Q: A methionine on one of the target's helices lies beneath three phenylalanines and an isoleucine of a 67-residue minibinder. The target is a Myb-like domain-containing protein from Chlamydomonadales, possibly just one domain of it.

Target sequence: MLNHDGSINQDFFKPKRIVVLQPRSKWGPQQREALYKGLEVHGVGKWREIAADFLRGGKWDDTAVRMHAARLIGSQNLARYVGWKGDKATVEAEYAKNKAIGETTGCWKGGMLVDDCNGTLRKYLQAQGITQAAAR

Starting binder: GGGMSEFNFFFFMMINHYDYLKEIVRRENPELGRRMEEEDDDEPSDEAFDYLIEIIRRLYRLYRRAQ

A model of the two together, with the target as the first chain:
Amino acid sequence: MLNHDGSINQDFFKPKRIVVLQPRSKWGPQQREALYKGLEVHGVGKWREIAADFLRGGKWDDTAVRMHAARLIGSQNLARYVGWKGDKATVEAEYAKNKAIGETTGCWKGGMLVDDCNGTLRKYLQAQGITQAAAR
Amino acid sequence: GGGMSEFNFFFFMMINHYDYLKEIVRRENPELGRRMEEEDDDEPSDEAFDYLIEIIRRLYRLYRRAQ
Repeated sequence: MLNHDGSINQDFFKPKRIVVLQPRSKWGPQQREALYKGLEVHGVGKWREIAADFLRGGKWDDTAVRMHAARLIGSQNLARYVGWKGDKATVEAEYAKNKAIGETTGCWKGGMLVDDCNGTLRKYLQAQGITQAAAR
Repeated sequence: GGGMSEFNFFFFMMINHYDYLKEIVRRENPELGRRMEEEDDDEPSDEAFDYLIEIIRRLYRLYRRAQ
């Protein structure tokens, strides 16, 4: 799959068509709102509970819910948020804060704070005294 | 170690191979692919992000088989 330099080995993927046999549910505004409610009720880390209670009938497992939550909060690294609960306004405020940090540091990709191999984001957060967001 | 987790593989692909992922979207879902061409790569739409999750899960299964 990957070459020794980390690039994609294109021959790995050439031999076959990928066919989607069934339409999947679309992630849209209803799912985004449900995830806000899940974060308010269950908090970060309770991905299976959020999926079961707020995203019923969808085809999103705990891993997909976790990825979407990282997007809503604006942070790839959710360790800062273990046990964190927040209503929609609180989550949106945290996203705006993370986006501002990302734009300052250049560590913003896919709508999220990301760390690079040099620890740029980690060093910035430590220097600014930014810790895990308080619940509420 | 023997390989990346699915969560780490997702971010590896998003950070390092986003243009490749967009090409897959263009081939499989041309309407979404055209809309993604108008988007900032740093902030894809919710629909695009969810579609990318599913593409990367398929690639992860292939990655796991090659391990």

How is a mutation judged here?

A: Each variant is compared with the parent, the best design so far. All structures and binding outcomes come from a model's predictions, and none from an assay.

Q: What comes of Glu6Asp in the binder's first helix, with Arg58Leu in its fourth?

A: The prediction is about level, so the parent stays. Glu6 rests against target Thr63, while the shorter Asp6 hydrogen-bonds to it. Leu58 settles on target Ile18, which the arginine only grazes.

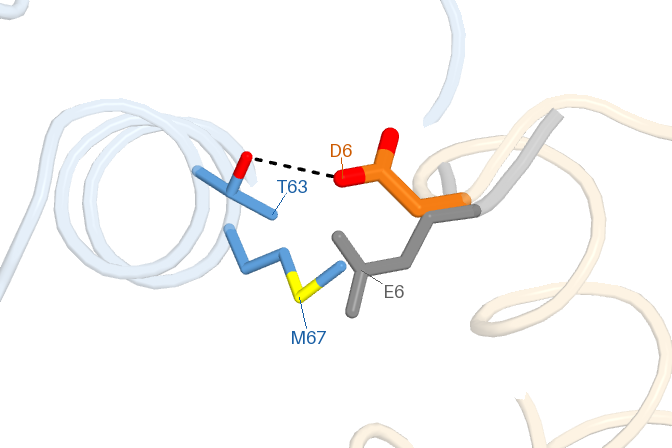
Glu6Asp beside target Thr63 and Met67, with the old side chain gray, the new one orange and target residues blue. Only one of the repeated predictions is pictured each time, with dashes for its possible hydrogen bonds; a bond that most other predictions lack is treated as absent in the text.

Q: And the two loop mutations His17Val and Ser45Pro?

A: This variant is less likely to bind, by the model. His17 hydrogen-bonds to the backbone of target Gly6 and lies against Ser7 and Ile8. Valine's side chain cannot make that bond, and it meets target Phe13 in a shifted pose. Position 45 skims target Arg71 either way, though proline may also constrain its loop.

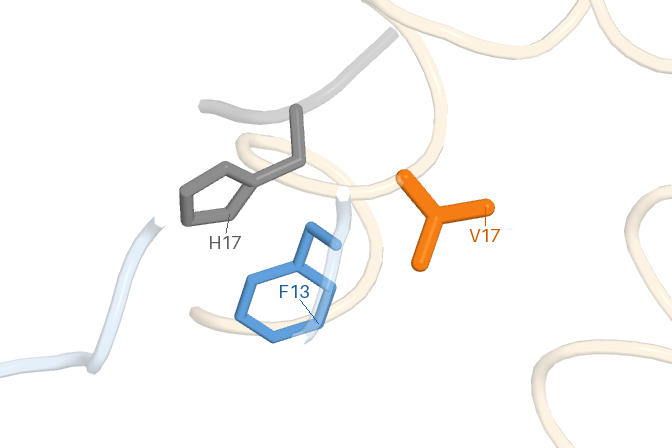
His17Val near target Phe13, with the old binder laid onto the new pose.

Q: How about Pro44Trp, Leu59Asp and Ala66Trp?

A: Together they are expected to hurt. Trp44 keeps the loop's backbone bond to target Arg71 and adds contact with Lys109. In the binder's fourth helix, however, positions 59 and 66 let go of target Phe13 and Phe12, respectively. Aspartate's charge probably suits that aromatic patch poorly.

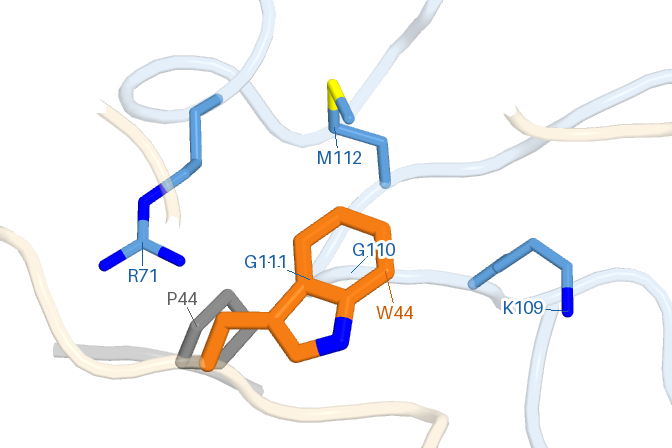
Pro44Trp with target Arg71 and Lys109 through Met112.

Q: What happens with Phe7Asn, Pro44Ser and Glu54Asp?

A: The modelled interface deteriorates. Phe7 covers target Arg66 and that central methionine, Met67, whereas the small, polar Asn7 hardly reaches the target. Asp54 loses the glutamate's salt bridge to target Arg24. Ser44 adds a hydrogen bond to target Arg71, but binder Asp46 loses its salt bridge there. Any of these losses could matter.

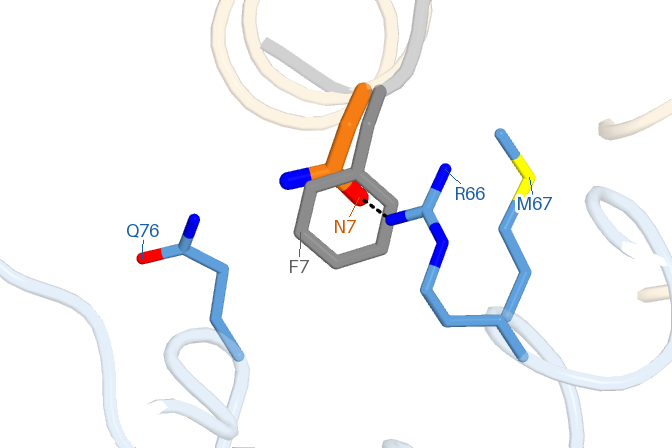
Phe7Asn with target Arg66, Met67 and Gln76.

Q: Suppose Ile15Leu, in the first helix, is paired with Glu54Arg, in the fourth?

A: The pair comes out behind in the prediction. Ile15 sits against target Val114, which the differently branched leucine only brushes. Arg54 trades the salt bridge with target Arg24 for a hydrogen bond to the Ser25 backbone. This variant cannot show which mutation carries the cost.

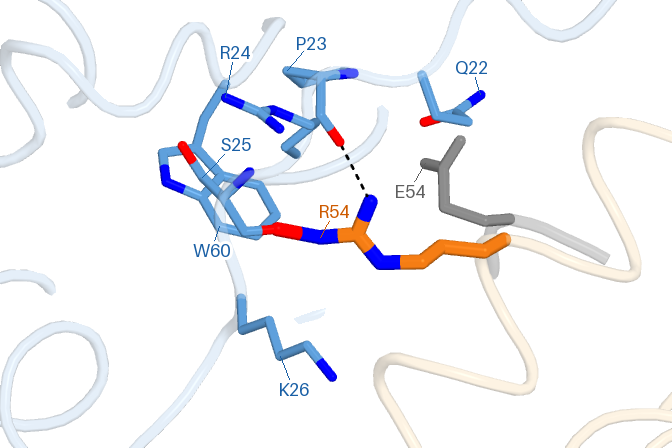
Glu54Arg with target Gln22 through Lys26 and Trp60.

Q: What do Glu43Ala and Arg58Leu do?

A: Predicted binding hardly changes, and neither is kept. Alanine strips the binder's loop of a hydrogen bond to target Tyr95 and a salt bridge to Lys99, while Leu58 finds target Val20. Either those polar links are worth little or new contacts offset their loss.

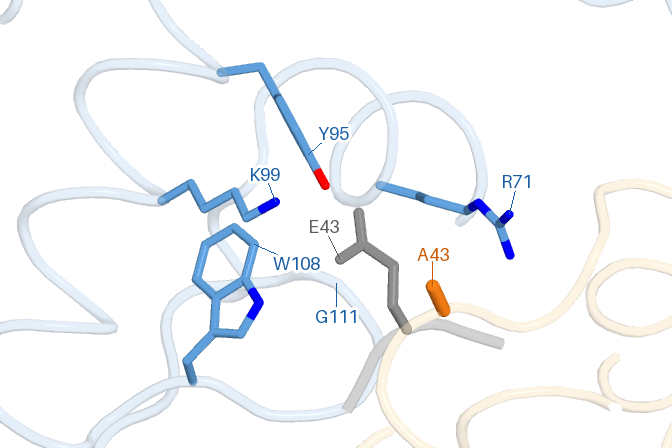
Glu43Ala with target Arg71, Tyr95, Lys99 and Trp108.

Q: And Glu47Ala with Glu54Met, both in the fourth helix?

A: The model puts this variant on a par with the parent. Position 47 stays at the fringe of target Trp27. Met54 gives up the salt bridge to target Arg24 and lies on Val20 and Pro23, suggesting that a long side chain can use nonpolar contact here instead.

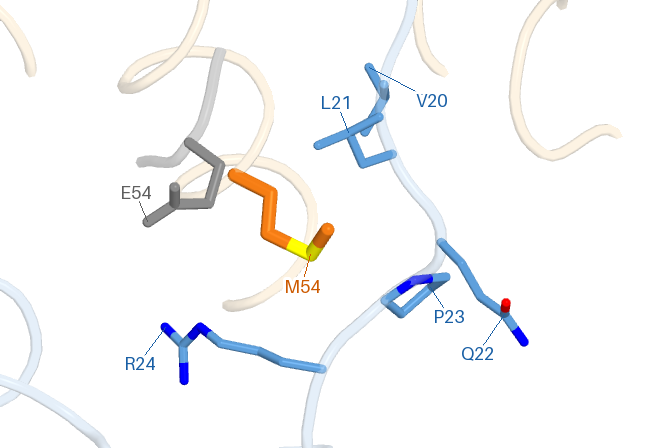
Glu54Met along target Val20 through Arg24.

Q: How does Glu43Lys fare alongside Ile55Leu?

A: It is roughly a tie in the prediction. Lys43 loses the bonds to target Tyr95 and Lys99, and position 55 has no lasting contact before or after. Since both removing and reversing its charge are tolerated, binder Glu43 appears dispensable, as solvent-exposed charges often are.

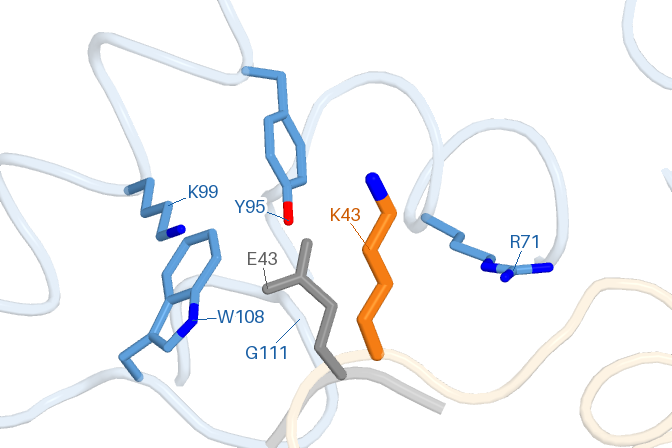
Glu43Lys with target Arg71, Tyr95, Lys99 and Trp108.

Q: What about Met13Leu, Tyr20Trp and Arg58Leu?

A: Expected binding is much the same, so the starting design remains the parent. Trp20, in the second helix, keeps the tyrosine's contacts with target Ile8 and Phe13 and adds a hydrogen bond to Gln10. Leu58 reaches target Ile18 and Val20, while position 13 stays marginal. The contacts don't explain why these additions bring no gain.

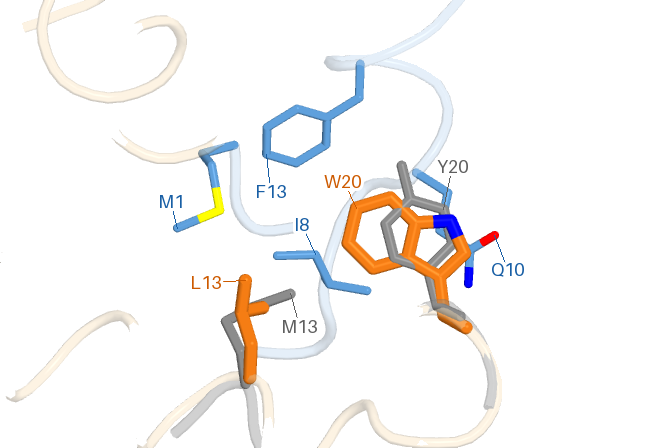
Tyr20Trp and Met13Leu with target Met1, Ile8, Gln10 and Phe13.

Q: What follows from Phe10Lys in the first helix and Glu28Lys in the second?

A: The modelled interface deteriorates sharply. Lys10 still touches target Met67 and also reaches Thr63, but it puts a charge where an aromatic ring meets the methionine. Lys28, unlike the glutamate, hydrogen-bonds to the target backbone at Pro15 and Ile18. Losing the ring seems the likelier cause, though neither mutation is seen alone.

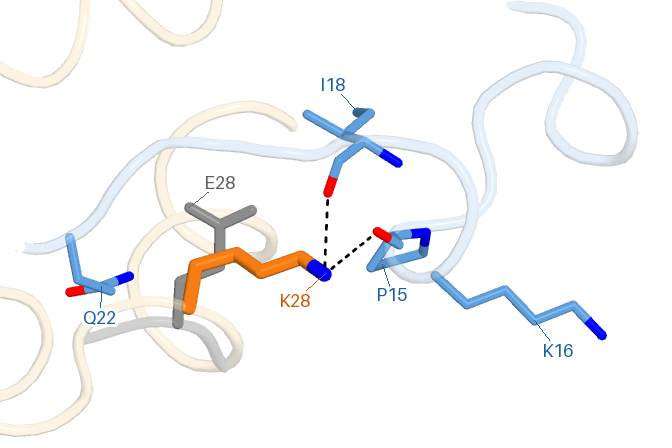
Glu28Lys with target Pro15, Lys16, Ile18 and Gln22.

Q: And Asp42Tyr with Glu47Arg?

A: By the model, binding becomes less likely. In the binder's loop, Asp42 leans on target Trp108 and pairs backbone to backbone with Gly111. Tyr42 extends that pairing to target Gly110 but loses Trp108, perhaps because the ring fits poorly. Arg47 remains peripheral to target Trp27. Both mutations also remove negative charge near a basic surface, which may contribute.

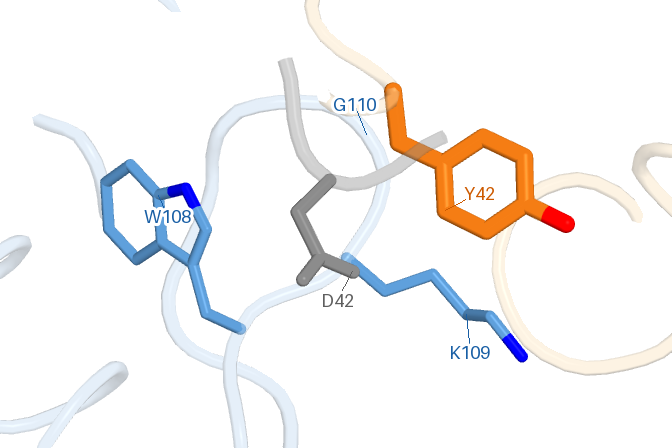
Asp42Tyr with target Trp108, Lys109 and Gly110.

Q: How do Asn16His, Tyr51Phe and Glu54Arg turn out?

A: They come out ahead in the prediction, and all three pass into a new parent. Tyr51 has no stable contact, but Phe51, lacking the hydroxyl, rests on target Val20. Arg54 leaves target Arg24 for Pro23, and position 16 stays clear of the target. Better cover of this nonpolar loop is a plausible reason. Glu54Arg also appears in the losing variant with Ile15Leu, so it cannot simply take the credit.

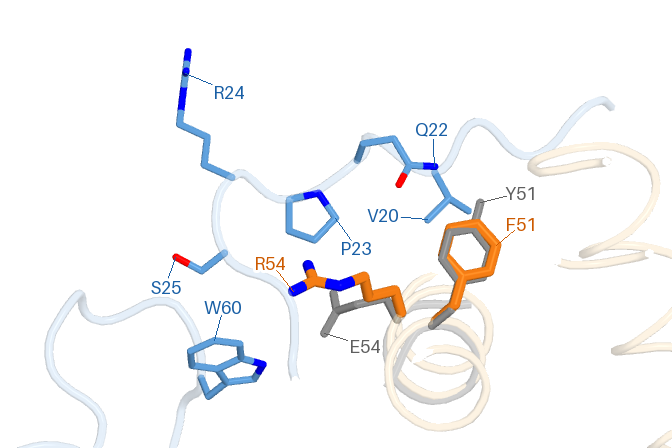
Glu54Arg and Tyr51Phe with target Val20, Gln22 through Ser25, and Trp60.

Q: On that parent, what do Asp50Leu and Leu62Phe do?

A: They are expected to hurt. Asp50, in the fourth helix, hydrogen-bonds to target Trp60 and His68. Leucine lies against target Pro23, Lys26 and Trp60 but can replace neither bond. Phe62 gains target Pro15 and Ile18, where Leu62 just brushes Phe13. The lost polar pairing probably outweighs the added nonpolar contact.

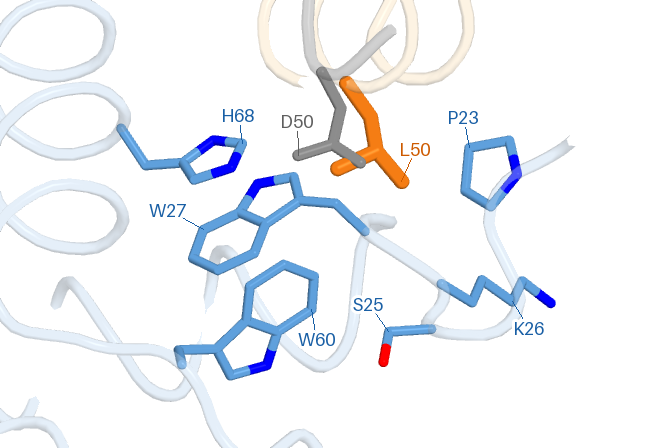
Asp50Leu with target Pro23, Lys26, Trp27, Trp60 and His68.

Q: What of Glu6Asn with Phe49Tyr?

A: This variant falls behind its parent in the prediction. Position 6 stays on target Thr63. Tyr49 keeps the ring's contacts with target Met67, His68, Arg71 and Met112, and adds a hydrogen bond to the Met67 backbone. The contacts leave the decline unexplained, although burying a hydroxyl can cost more than its bond repays.

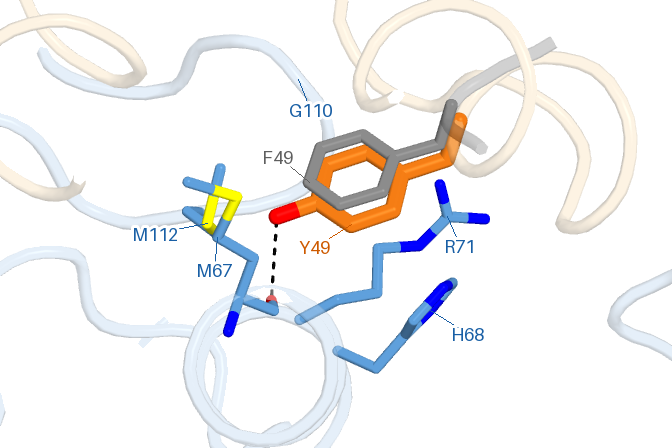
Phe49Tyr among target Met67, His68, Arg71, Gly110 and Met112.

Q: And Ser45Thr with Phe51Leu?

A: The modelled interface holds about steady, and the parent is retained. Thr45 preserves the backbone bond to target Arg71. Leu51 largely withdraws from target Val20, which suggests that the phenylalanine's contact is not decisive by itself.

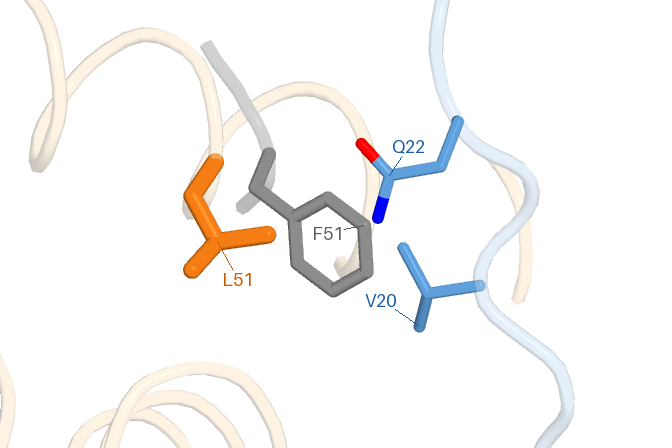
Phe51Leu beside target Val20 and Gln22.

Q: What happens with Phe12Gln in the binder's first helix and His17Asn in the loop after it?

A: The variant is far more likely to bind, by the model, and becomes the parent. Binder Phe12 only skims target Leu2 and Gly6, whereas Gln12 rests on Gln76. Asn17 keeps the bond to the target's Gly6 backbone and adds one to that of Ile8, as befits an amide that can both donate and accept.

The pose shifts too. Binder Asn8 now bonds to target Arg66 and Gln76, and binder Phe10 leaves Met67 for target Met1 and Phe13. The gain may reflect this reseating of the first helix, and it belongs to the two mutations jointly.

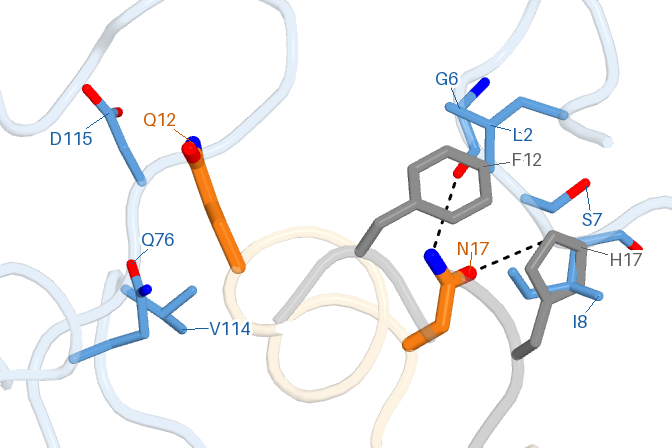
His17Asn and Phe12Gln with target Leu2, Gly6, Ser7, Ile8 and Gln76.

Q: How about Asn8Asp, Asn17Tyr and Arg54Glu?

A: That combination comes out far behind in the prediction. Asp8 loses the bonds to target Arg66 and Gln76. The bulky Tyr17 bonds to target Asn3 and the Ile8 backbone but drops Gly6. Glu54 exchanges target Val20, Pro23 and Ser25 for a salt bridge with Lys59. The pose moves and binder Phe10 comes off target Met1 and Phe13, so an unseated first helix is a reasonable explanation.

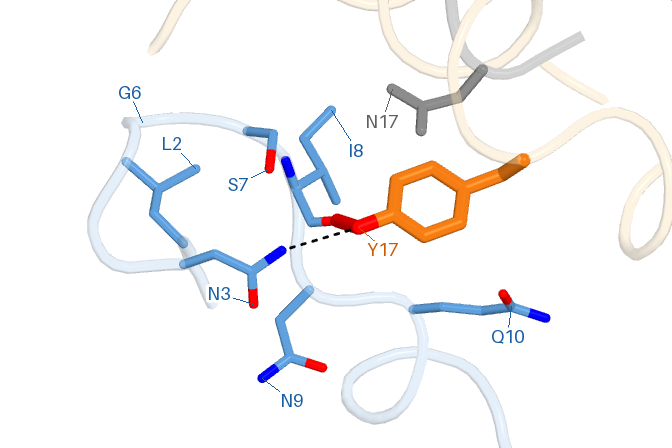
Asn17Tyr with target Leu2, Asn3 and Gly6 through Gln10.

Q: Which design is best overall?

A: The one carrying Phe12Gln, Asn16His, His17Asn, Tyr51Phe and Glu54Arg. The model rates it far more likely to bind than the starting design and is confident in its interface.

Final sequence: GGGMSEFNFFFQMMIHNYDYLKEIVRRENPELGRRMEEEDDDEPSDEAFDFLIRIIRRLYRLYRRAQ

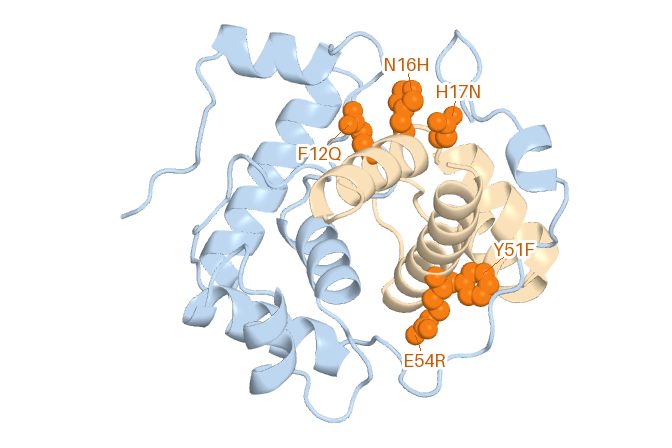
The whole final complex, with the target pale blue, the binder pale orange and side chains that differ from the start as orange spheres.

Q: So what does this target want from a binder?

A: The predictions favor a nonpolar core around target Met67, supplied by binder Phe7, Phe11, Phe49, Ile53 and Ile56. A second patch, around target Phe13, takes binder Phe10, Tyr20, Leu59 and Leu62. Variants that make binder position 7, 10, 49 or 59 more polar all fall behind, though each carries other mutations.

Around those patches, the model prefers compact polar side chains with specific partners. Binder Asn17 meets the target backbone at Gly6 and Ile8, and binder Asn8 meets Arg66 and Gln76. Binder Asp46 pairs with target Arg32 and Arg71, and binder Asp50 with His68. Along target Val20 and Pro23, the best design uses Phe51 and Arg54, with some latitude at both, while binder positions 43 and 58 tolerate quite different chemistry.

Because the mutations come in groups, the warnings are inferences. The predictions argue against charge on the nonpolar patches, valine or tyrosine at binder position 17, and trading the aspartates at 42 and 50 for larger, greasier residues. They favor keeping both patches covered and the nearby hydrogen bonds satisfied over simply adding contacts.